# Fitting a minibinder to a thermonuclease family protein

How can a small helical protein recognize a surface where acidic and basic side chains lie among methionine, tryptophan and exposed backbone? Binding displaces water, so any polar group it buries needs a new partner. The target is a thermonuclease family protein from Alphaproteobacteria, and the binder has 63 residues.

Target sequence: MLVLGAQEHMTPATRVTGPARVIDGDTLVIGGRRIRILGIDAPERDQTCHDAAGETWTCGGAARQALAARIARQPVSCHVAGPDRYGRDLARCSTGGTNLAAWLVREGWAVPAGEEQGRYRAAAREAEARGAGMWRGSFMRPADWRRAGDRPHREGADDER

Starting binder: MSKKEKLKIVKELKKKLKYKKGPDRLYIKRLIRMMDRIVKLGKMSDKEFKRYYRFVKRMLKKR

Folding the sequences together gives this model.
């Protein structure tokens, strides 16, 4: 028996395969199911980054477009591992034999995050070394972007300046 | 807030960075350098500057 992670120890395998609609750099819809790619965090749709010269660019939109382009018209196959704390389906996804999480991280469109993040640390180091994607300059980690920007009214109780 | 005032604040953040320890230090350093560059380019609004300043200041309070 090959040890391929937890494949033989997964909960009932829920395989979802088909055309994917890309919501953002780490979220897909396949067959009406909203799938969150496990082990990574991509920039939010409204997130901006900065290049080496300090110019602002829309890295959230770029990450979404990069994922859509990588998928093109190929089917995406996902193995659902379970829900996140919000009830979304967390899954490991591939297209054309390519692990999408690994590809996104290696190309600099996502960072390792969450339970399986250790699987992608080498890819992240490669992306940083090459200046790929978001690594062409500086960026706020997606979780920090959400935290800094989410709930501006409620956190804005201290925003009266 | 003038460009000069923003740069003064960035300079103080750089001073506080010297006392920041732990795995986030490099990340925070990169954000401060970004703020410095964008303010020098004249491309950081008061709203954007305050957002980044509050976040970085909070991170610099962590040990």
């Amino acid at each position: 028996m090959l040890v391929l992670g937890a494949q033989e120890h997964m909960t009932p395998a829920t395989r979802v395969t088909g055309p994917a609609r890309v919501i953002d750099g780490d979220t897909l819809v396949i067959g009406g199911r909203r799938i969150r790619i496990l082990g990574i965090d991509a920039p939010e749709r409204d997130q901006t980054c900065h290049d080496a010269a300090g110019e602002t660019w829309t890295c959230g939109g770029a990450a979404r477009q990069a994922l859509a382009a990588r998928i093109a018209r190929q089917p995406v196959s996902c193995h659902v591992a379970g829900p996140d704390r919000y009830g979304r389906d967390l899954a490991r996804c591939s297209t054309g034999g390519t692990n999408l999480a690994a590809w996104l991280v290696r190309e600099g469109w996502a960072v390792p995050a969450g339970e399986e993040q250790g699987r992608y640390r080498a890819a992240a180091r490669e992306a940083e070394a090459r200046g790929a994607g978001m690594w062409r300059g500086s960026f706020m980690r997606p979780a920090d972007w959400r935290r800094a920007g989410d709930r501006p009214h409620r956190e804005g109780a201290d925003d009266e300046r | 807030m003038s460009k000069k005032e923003k740069l003064k604040i960035v300079k103080e953040l750089k001073k506080k960075l010297k006392y920041k320890k732990g795995p986030d230090r490099l990340y925070i350093k990169r954000l401060i350098r970004m703020m410095d560059r964008i303010v020098k380019l004249g491309k950081m609004s008061d709203k954007e500057f305050k957002r980044y300043y509050r976040f970085v200041k909070r991170m610099l309070k962590k040990r």

Every structure and binding outcome here is computed, not measured. Each variant makes replacements in the binder and is compared with the working design, the best so far.

## Variant 1

What does Arg51Ile do in helix 3?

Prediction: It scores below the starting design. Arginine packs against target Trp145 and Ala148 and hydrogen-bonds to the Trp145 backbone. Isoleucine keeps only the Trp145 packing, suggesting that reach and a polar tip matter.

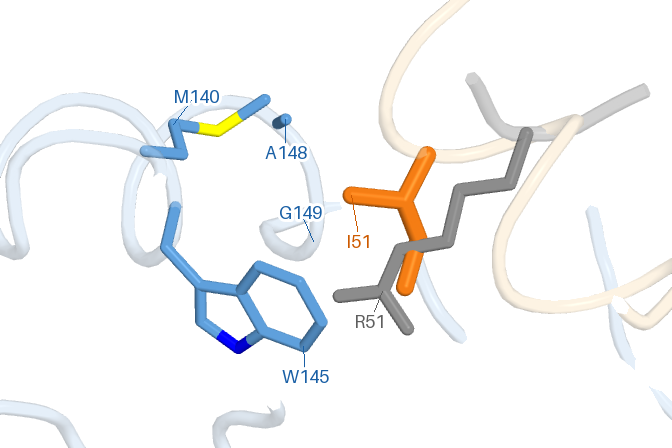
Arg51Ile near target Trp145 and Ala148, with the old side chain gray, the new one orange and target residues blue. Throughout, dashed lines are the polar contacts of just the one model drawn; the description keeps to bonds found in a majority of the models.

## Variant 2

How does Tyr27Phe + Met34Tyr + Arg51Lys fare across helices 2 and 3?

Prediction: The combination is computed to be highly unfavorable, and its placement on the target is uncertain. Originally, Tyr27 hydrogen-bonds to target Asp144 and the Arg141 backbone, Met34 rests on target His50 and Ser138, and Arg51 engages target Trp145. No single replacement can yet be blamed.

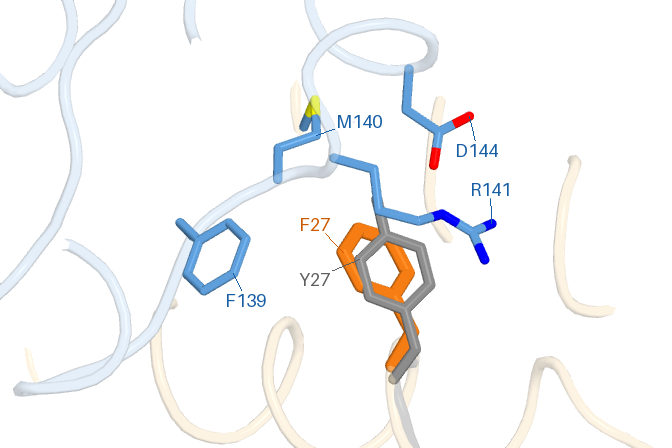
Tyr27Phe near target Arg141 and Asp144, with the variant overlaid on the earlier pose.

## Variant 3

What follows from Phe55Tyr in helix 3?

Prediction: Binding is less likely, by the model. Tyrosine keeps phenylalanine's packing on target Met140 and Asp144, reaches Ala148 and hydrogen-bonds to Asp144. These gains do not explain the decline, though the larger side chain may fit poorly.

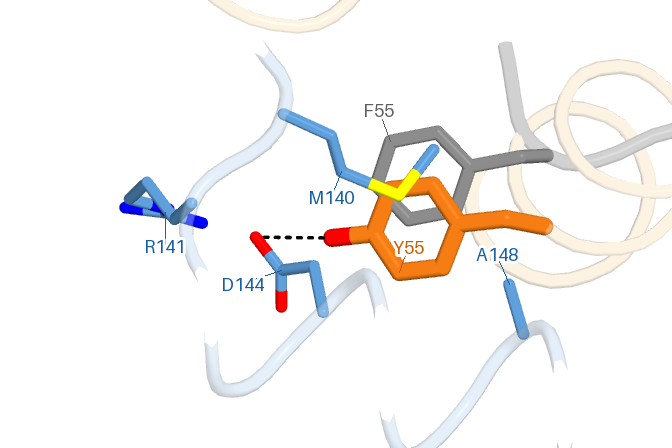
Phe55Tyr near target Met140, Asp144 and Ala148.

## Variant 4

What does Tyr27Phe do alone?

Prediction: It scores far below the working design, with no reliable binding arrangement. Phenylalanine lacks the hydroxyl available for hydrogen bonding around target Arg141 and Asp144. This loss could suffice to explain variant 2.

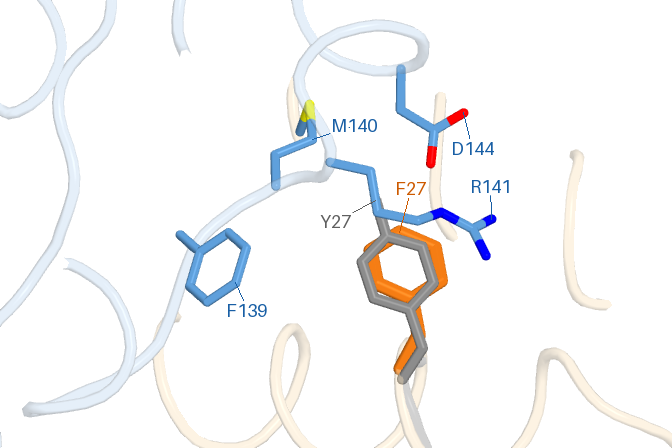
Tyr27Phe near target Met140, Arg141 and Asp144, overlaid on the earlier pose.

## Variant 5

How does Arg37Glu fare in helix 2?

Prediction: The charge reversal is predicted to be damaging. Arginine only grazes target Ala52 and Ala53, and glutamate makes no lasting contact. So small a change in contact explains little, but nearby target Asp51 and Glu55 may disfavor negative charge.

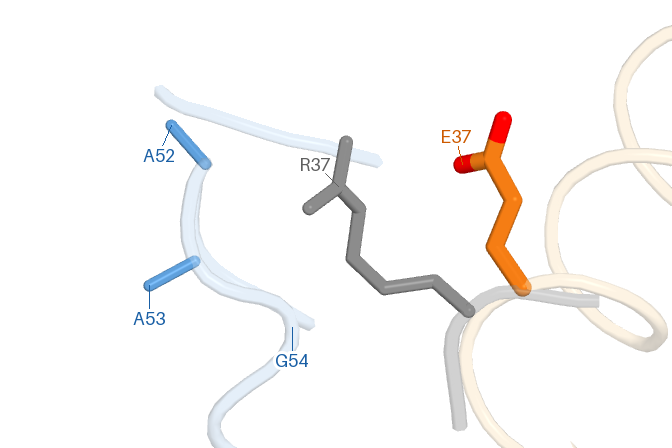
Arg37Glu near target Ala52, Ala53 and Gly54.

## Variant 6

What is the effect of Arg54Gln in helix 3?

Prediction: It is predicted to be tolerated, scoring about level. Neither side chain touches the target consistently, so the charge appears dispensable here. The starting design remains the working design.

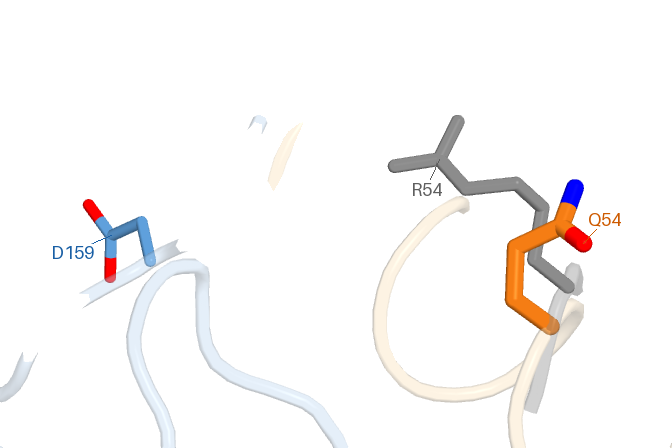
Arg54Gln with target Asp159.

## Variant 7

What follows from Phe55Val?

Prediction: It is computed to be favorable and becomes the working design. Valine keeps the packing on target Met140 and Asp144, while binder Ile38 meets target Gly54 and binder Arg58 approaches target Arg147. Taken with variant 3, this suggests that less bulk lets helix 3 settle better.

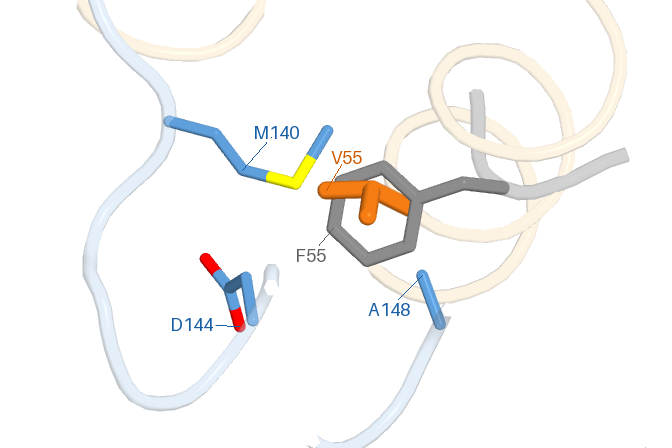
Phe55Val near target Met140, Asp144 and Ala148.

## Variant 8

What does Lys43Ile do in the loop after helix 2?

Prediction: It scores about the same and is not kept. Lysine's salt bridge to target Glu55 gives way to glancing contact with Gly54 and Glu55, and binder Ile38 leaves target Gly54. Water may weaken this ion pair enough to make it expendable.

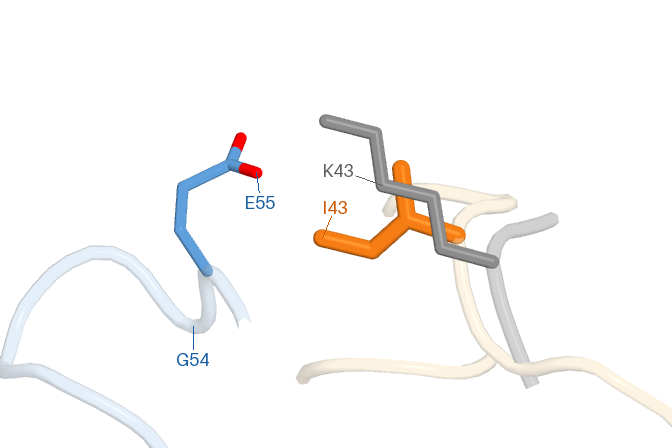
Lys43Ile near target Gly54 and Glu55.

## Variant 9

How does Arg58Tyr fare in helix 3?

Prediction: It is predicted to be advantageous and is carried forward. Arginine lies against target Arg147, bringing positive charges together. Tyrosine preserves the packing with a neutral ring, probably relieving repulsion.

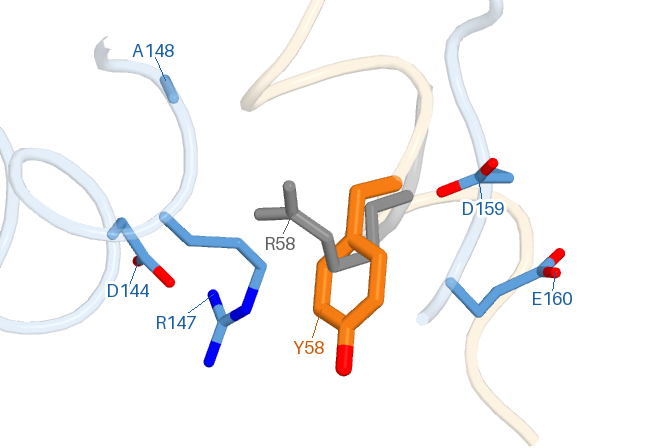
Arg58Tyr near target Asp144, Arg147 and Ala148.

## Variant 10

What is the effect of Tyr27Asn?

Prediction: Binding is much less likely, by the model. Asparagine still hydrogen-bonds to target Asp144 but loses tyrosine's bond to the Arg141 backbone and its packing on Met140 and Asp144. The binder shifts, breaking its Arg30 salt bridge to target Glu128. Polarity without the ring's reach seems insufficient.

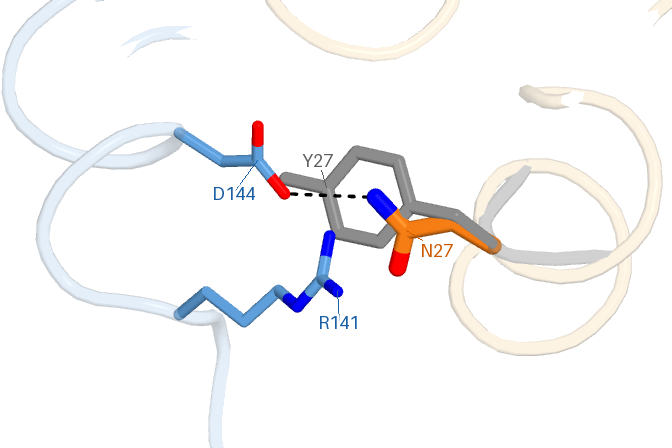
Tyr27Asn near target Arg141 and Asp144, with the earlier binder overlaid on the variant's pose.

## Variant 11

What follows from Arg51Leu + Tyr53Asn + Val55Asn in helix 3?

Prediction: The set is computed to be strongly unfavorable, and the binder docks differently. Position 51 trades target Met140, Trp145 and Ala148 for Trp135 and Arg141. Position 55 moves from target Met140 and Asp144 to Phe139, while position 53 stays out of contact. Their individual effects cannot be separated.

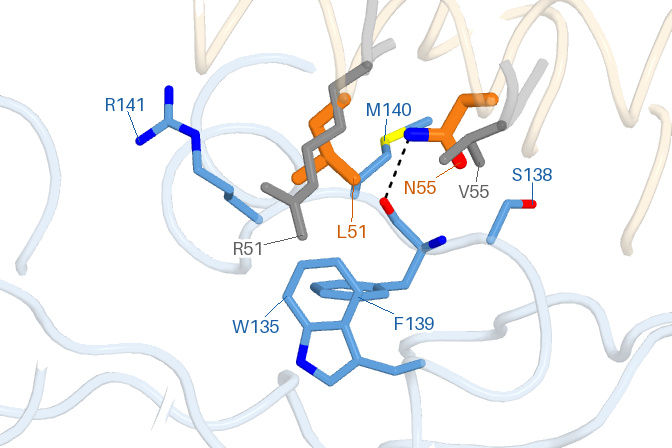
Arg51Leu + Val55Asn near target Trp135, Phe139 and Arg141, with the earlier binder overlaid on the variant's pose.

## Variant 12

How does Tyr19Gly + Lys20Phe + Leu41Lys fare?

Prediction: It is predicted to be tolerated, without gain, and is set aside. Positions 19 and 20, in helix 1 and the following loop, make no sustained target contact before or after. In helix 2, Lys41 hydrogen-bonds to the backbone of target Ala53, which leucine only brushes.

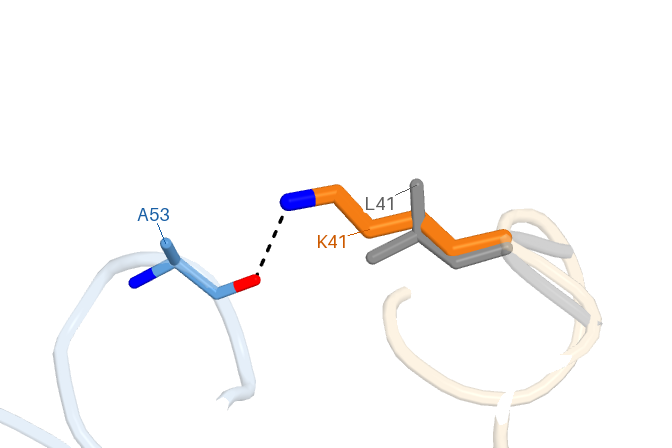
Leu41Lys beside target Ala53.

## Variant 13

What does Arg37Leu + Ile38Val + Leu41Lys do in helix 2?

Prediction: It scores above the working design and replaces it. Leu37 gives up the hydrogen bond that Arg37 now makes to the target Ala52 backbone. Val38 keeps isoleucine's packing on target His50 and adds Gly54, while Lys41 again bonds to the target Ala53 backbone. The group may fit this turn better, but no member can be credited alone.

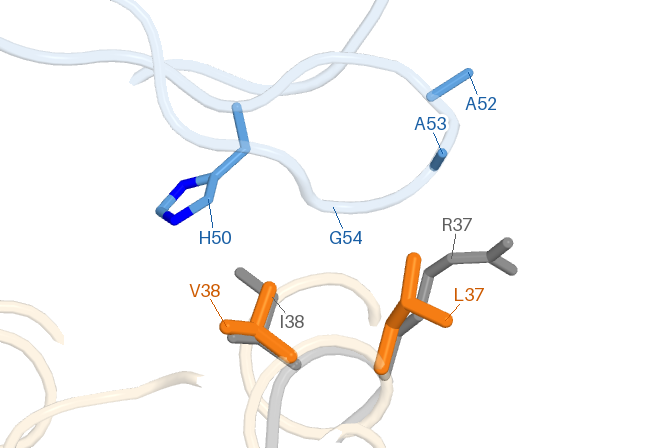
Arg37Leu + Ile38Val near target His50, Ala52, Ala53 and Gly54.

## Variant 14

What follows from Tyr27Phe + Leu31Arg + Tyr52His in helices 2 and 3?

Prediction: The combination is predicted to be severely damaging. Phe27 lacks tyrosine's hydrogen bonds and moves toward target Trp135 and Phe139. Arg31, like leucine, lies against target Met140. His52 merely skims target His50, losing tyrosine's hydrogen bond there and its Met140 packing. Several losses probably contribute.

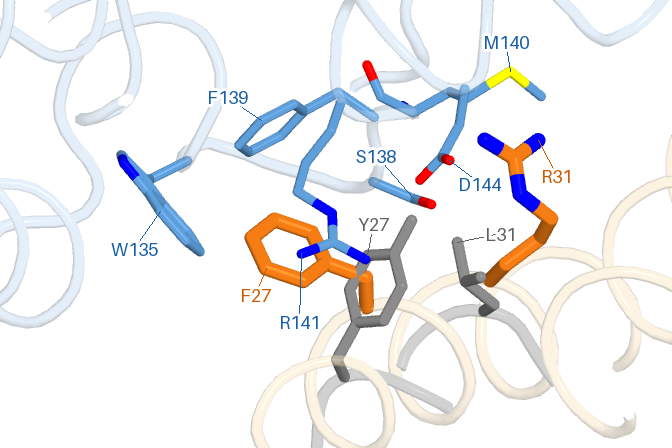
Tyr27Phe + Leu31Arg near target Trp135, Phe139, Met140 and Arg141.

## Variant 15

What is the effect of Met59Glu in helix 3?

Prediction: It scores about level and is not adopted. Methionine has only marginal contact with target Arg141 and Asp144. Glutamate puts negative charge near Asp144, and binder Lys62 nears target Arg141, but water may screen these repulsions.

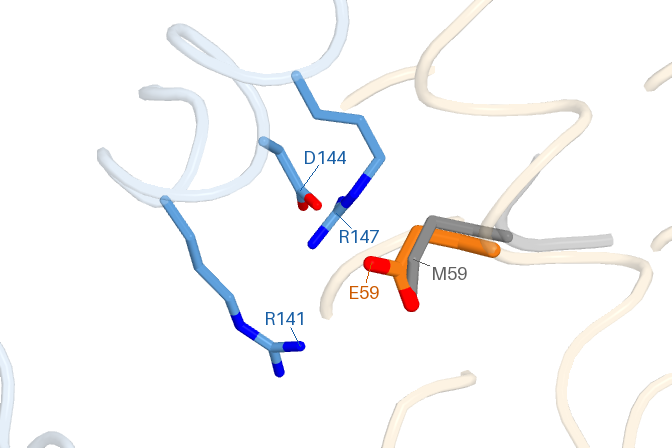
Met59Glu near target Arg141, Asp144 and Arg147.

## Variant 16

How does Tyr27Arg fare?

Prediction: It is computed to be unfavorable. Arginine still packs against target Arg141 but loses tyrosine's hydrogen bonds and its contact with Met140 and Asp144. Placing positive charge beside Arg141 probably adds to the cost.

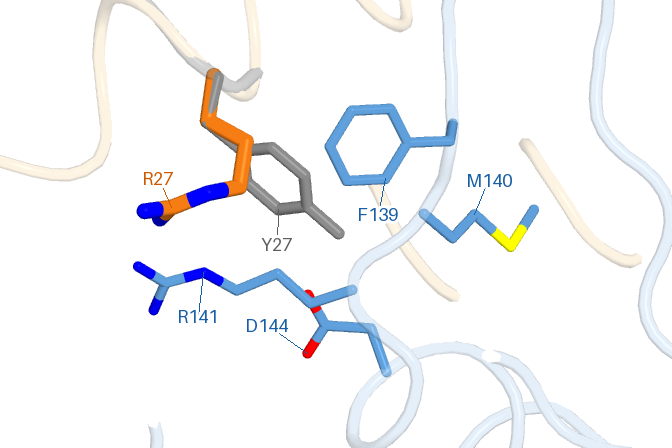
Tyr27Arg near target Met140, Arg141 and Asp144.

## Variant 17

What does Lys62Tyr do in the binder's tail?

Prediction: It is predicted to be tolerated, and the working design stays as it is. Neither residue holds a contact with the target, consistent with a position outside the interface.

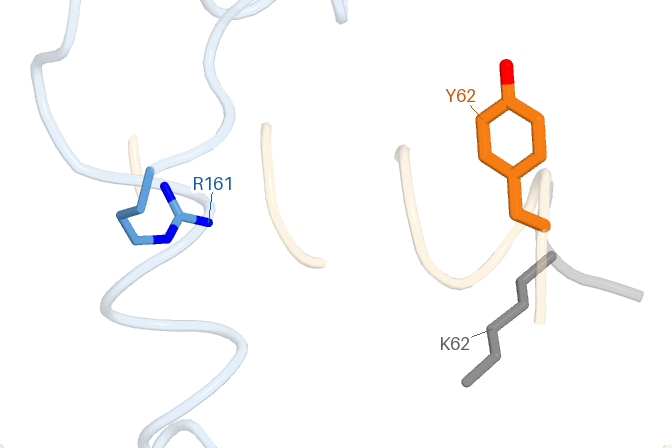
Lys62Tyr with target Arg161.

## Variant 18

What does Tyr27Phe alone do in the current working design?

Prediction: Binding is less likely, by the model. The ring leaves target Met140 and Asp144 for Trp135 and Phe139, still touching Arg141 but without hydrogen bonds. The hydroxyl therefore appears to hold it in position. The decline is milder than in variant 14, suggesting that Leu31Arg, Tyr52His or both add harm there.

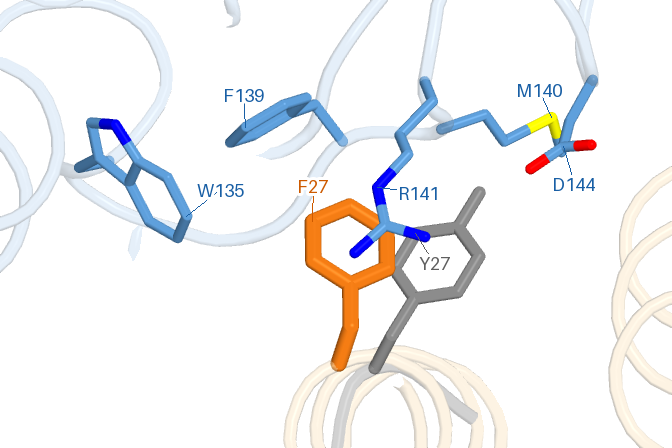
Tyr27Phe near target Trp135, Phe139, Arg141 and Asp144.

## What the target asks of a binder

The best design is variant 13, carrying Arg37Leu + Ile38Val + Leu41Lys + Phe55Val + Arg58Tyr. It scores far above the start, with a confidently predicted interface.

Final binder: MSKKEKLKIVKELKKKLKYKKGPDRLYIKRLIRMMDLVVKKGKMSDKEFKRYYRVVKYMLKKR

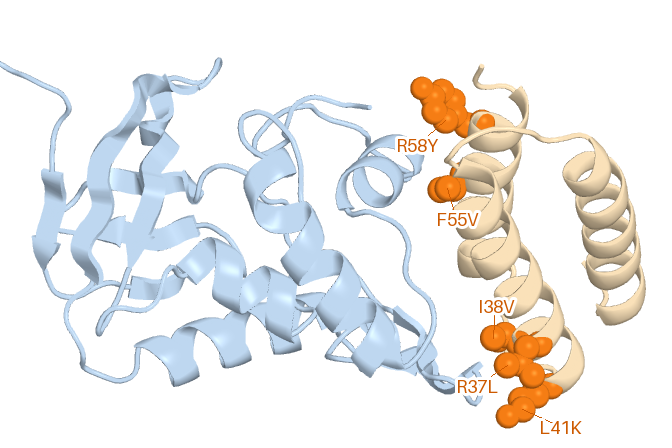
The final complex, with the target pale blue, the binder pale orange and side chains that differ from the start as orange spheres.

The predictions most clearly favor binder Tyr27, which combines ring packing with hydrogen bonds to target Asp144 and the Arg141 backbone. Along helix 3, they favor a long hydrogen-bond donor at 51 reaching target Trp145, a small nonpolar residue at 55 against target Met140, and a neutral aromatic at 58 beside target Arg147.

Around target His50 and the adjoining turn, binder Leu37, Val38 and Lys41 are favored as a group. Other modelled contacts are not tested individually: binder Asp24 and Arg30 form salt bridges with target Arg141 and Glu128, respectively, and binder Leu31, Met34 and Tyr52 cover target Met140 and His50.

The predictions disfavor phenylalanine, asparagine or arginine at binder position 27, glutamate at 37, isoleucine at 51, aromatic bulk at 55 and positive charge facing target Arg147.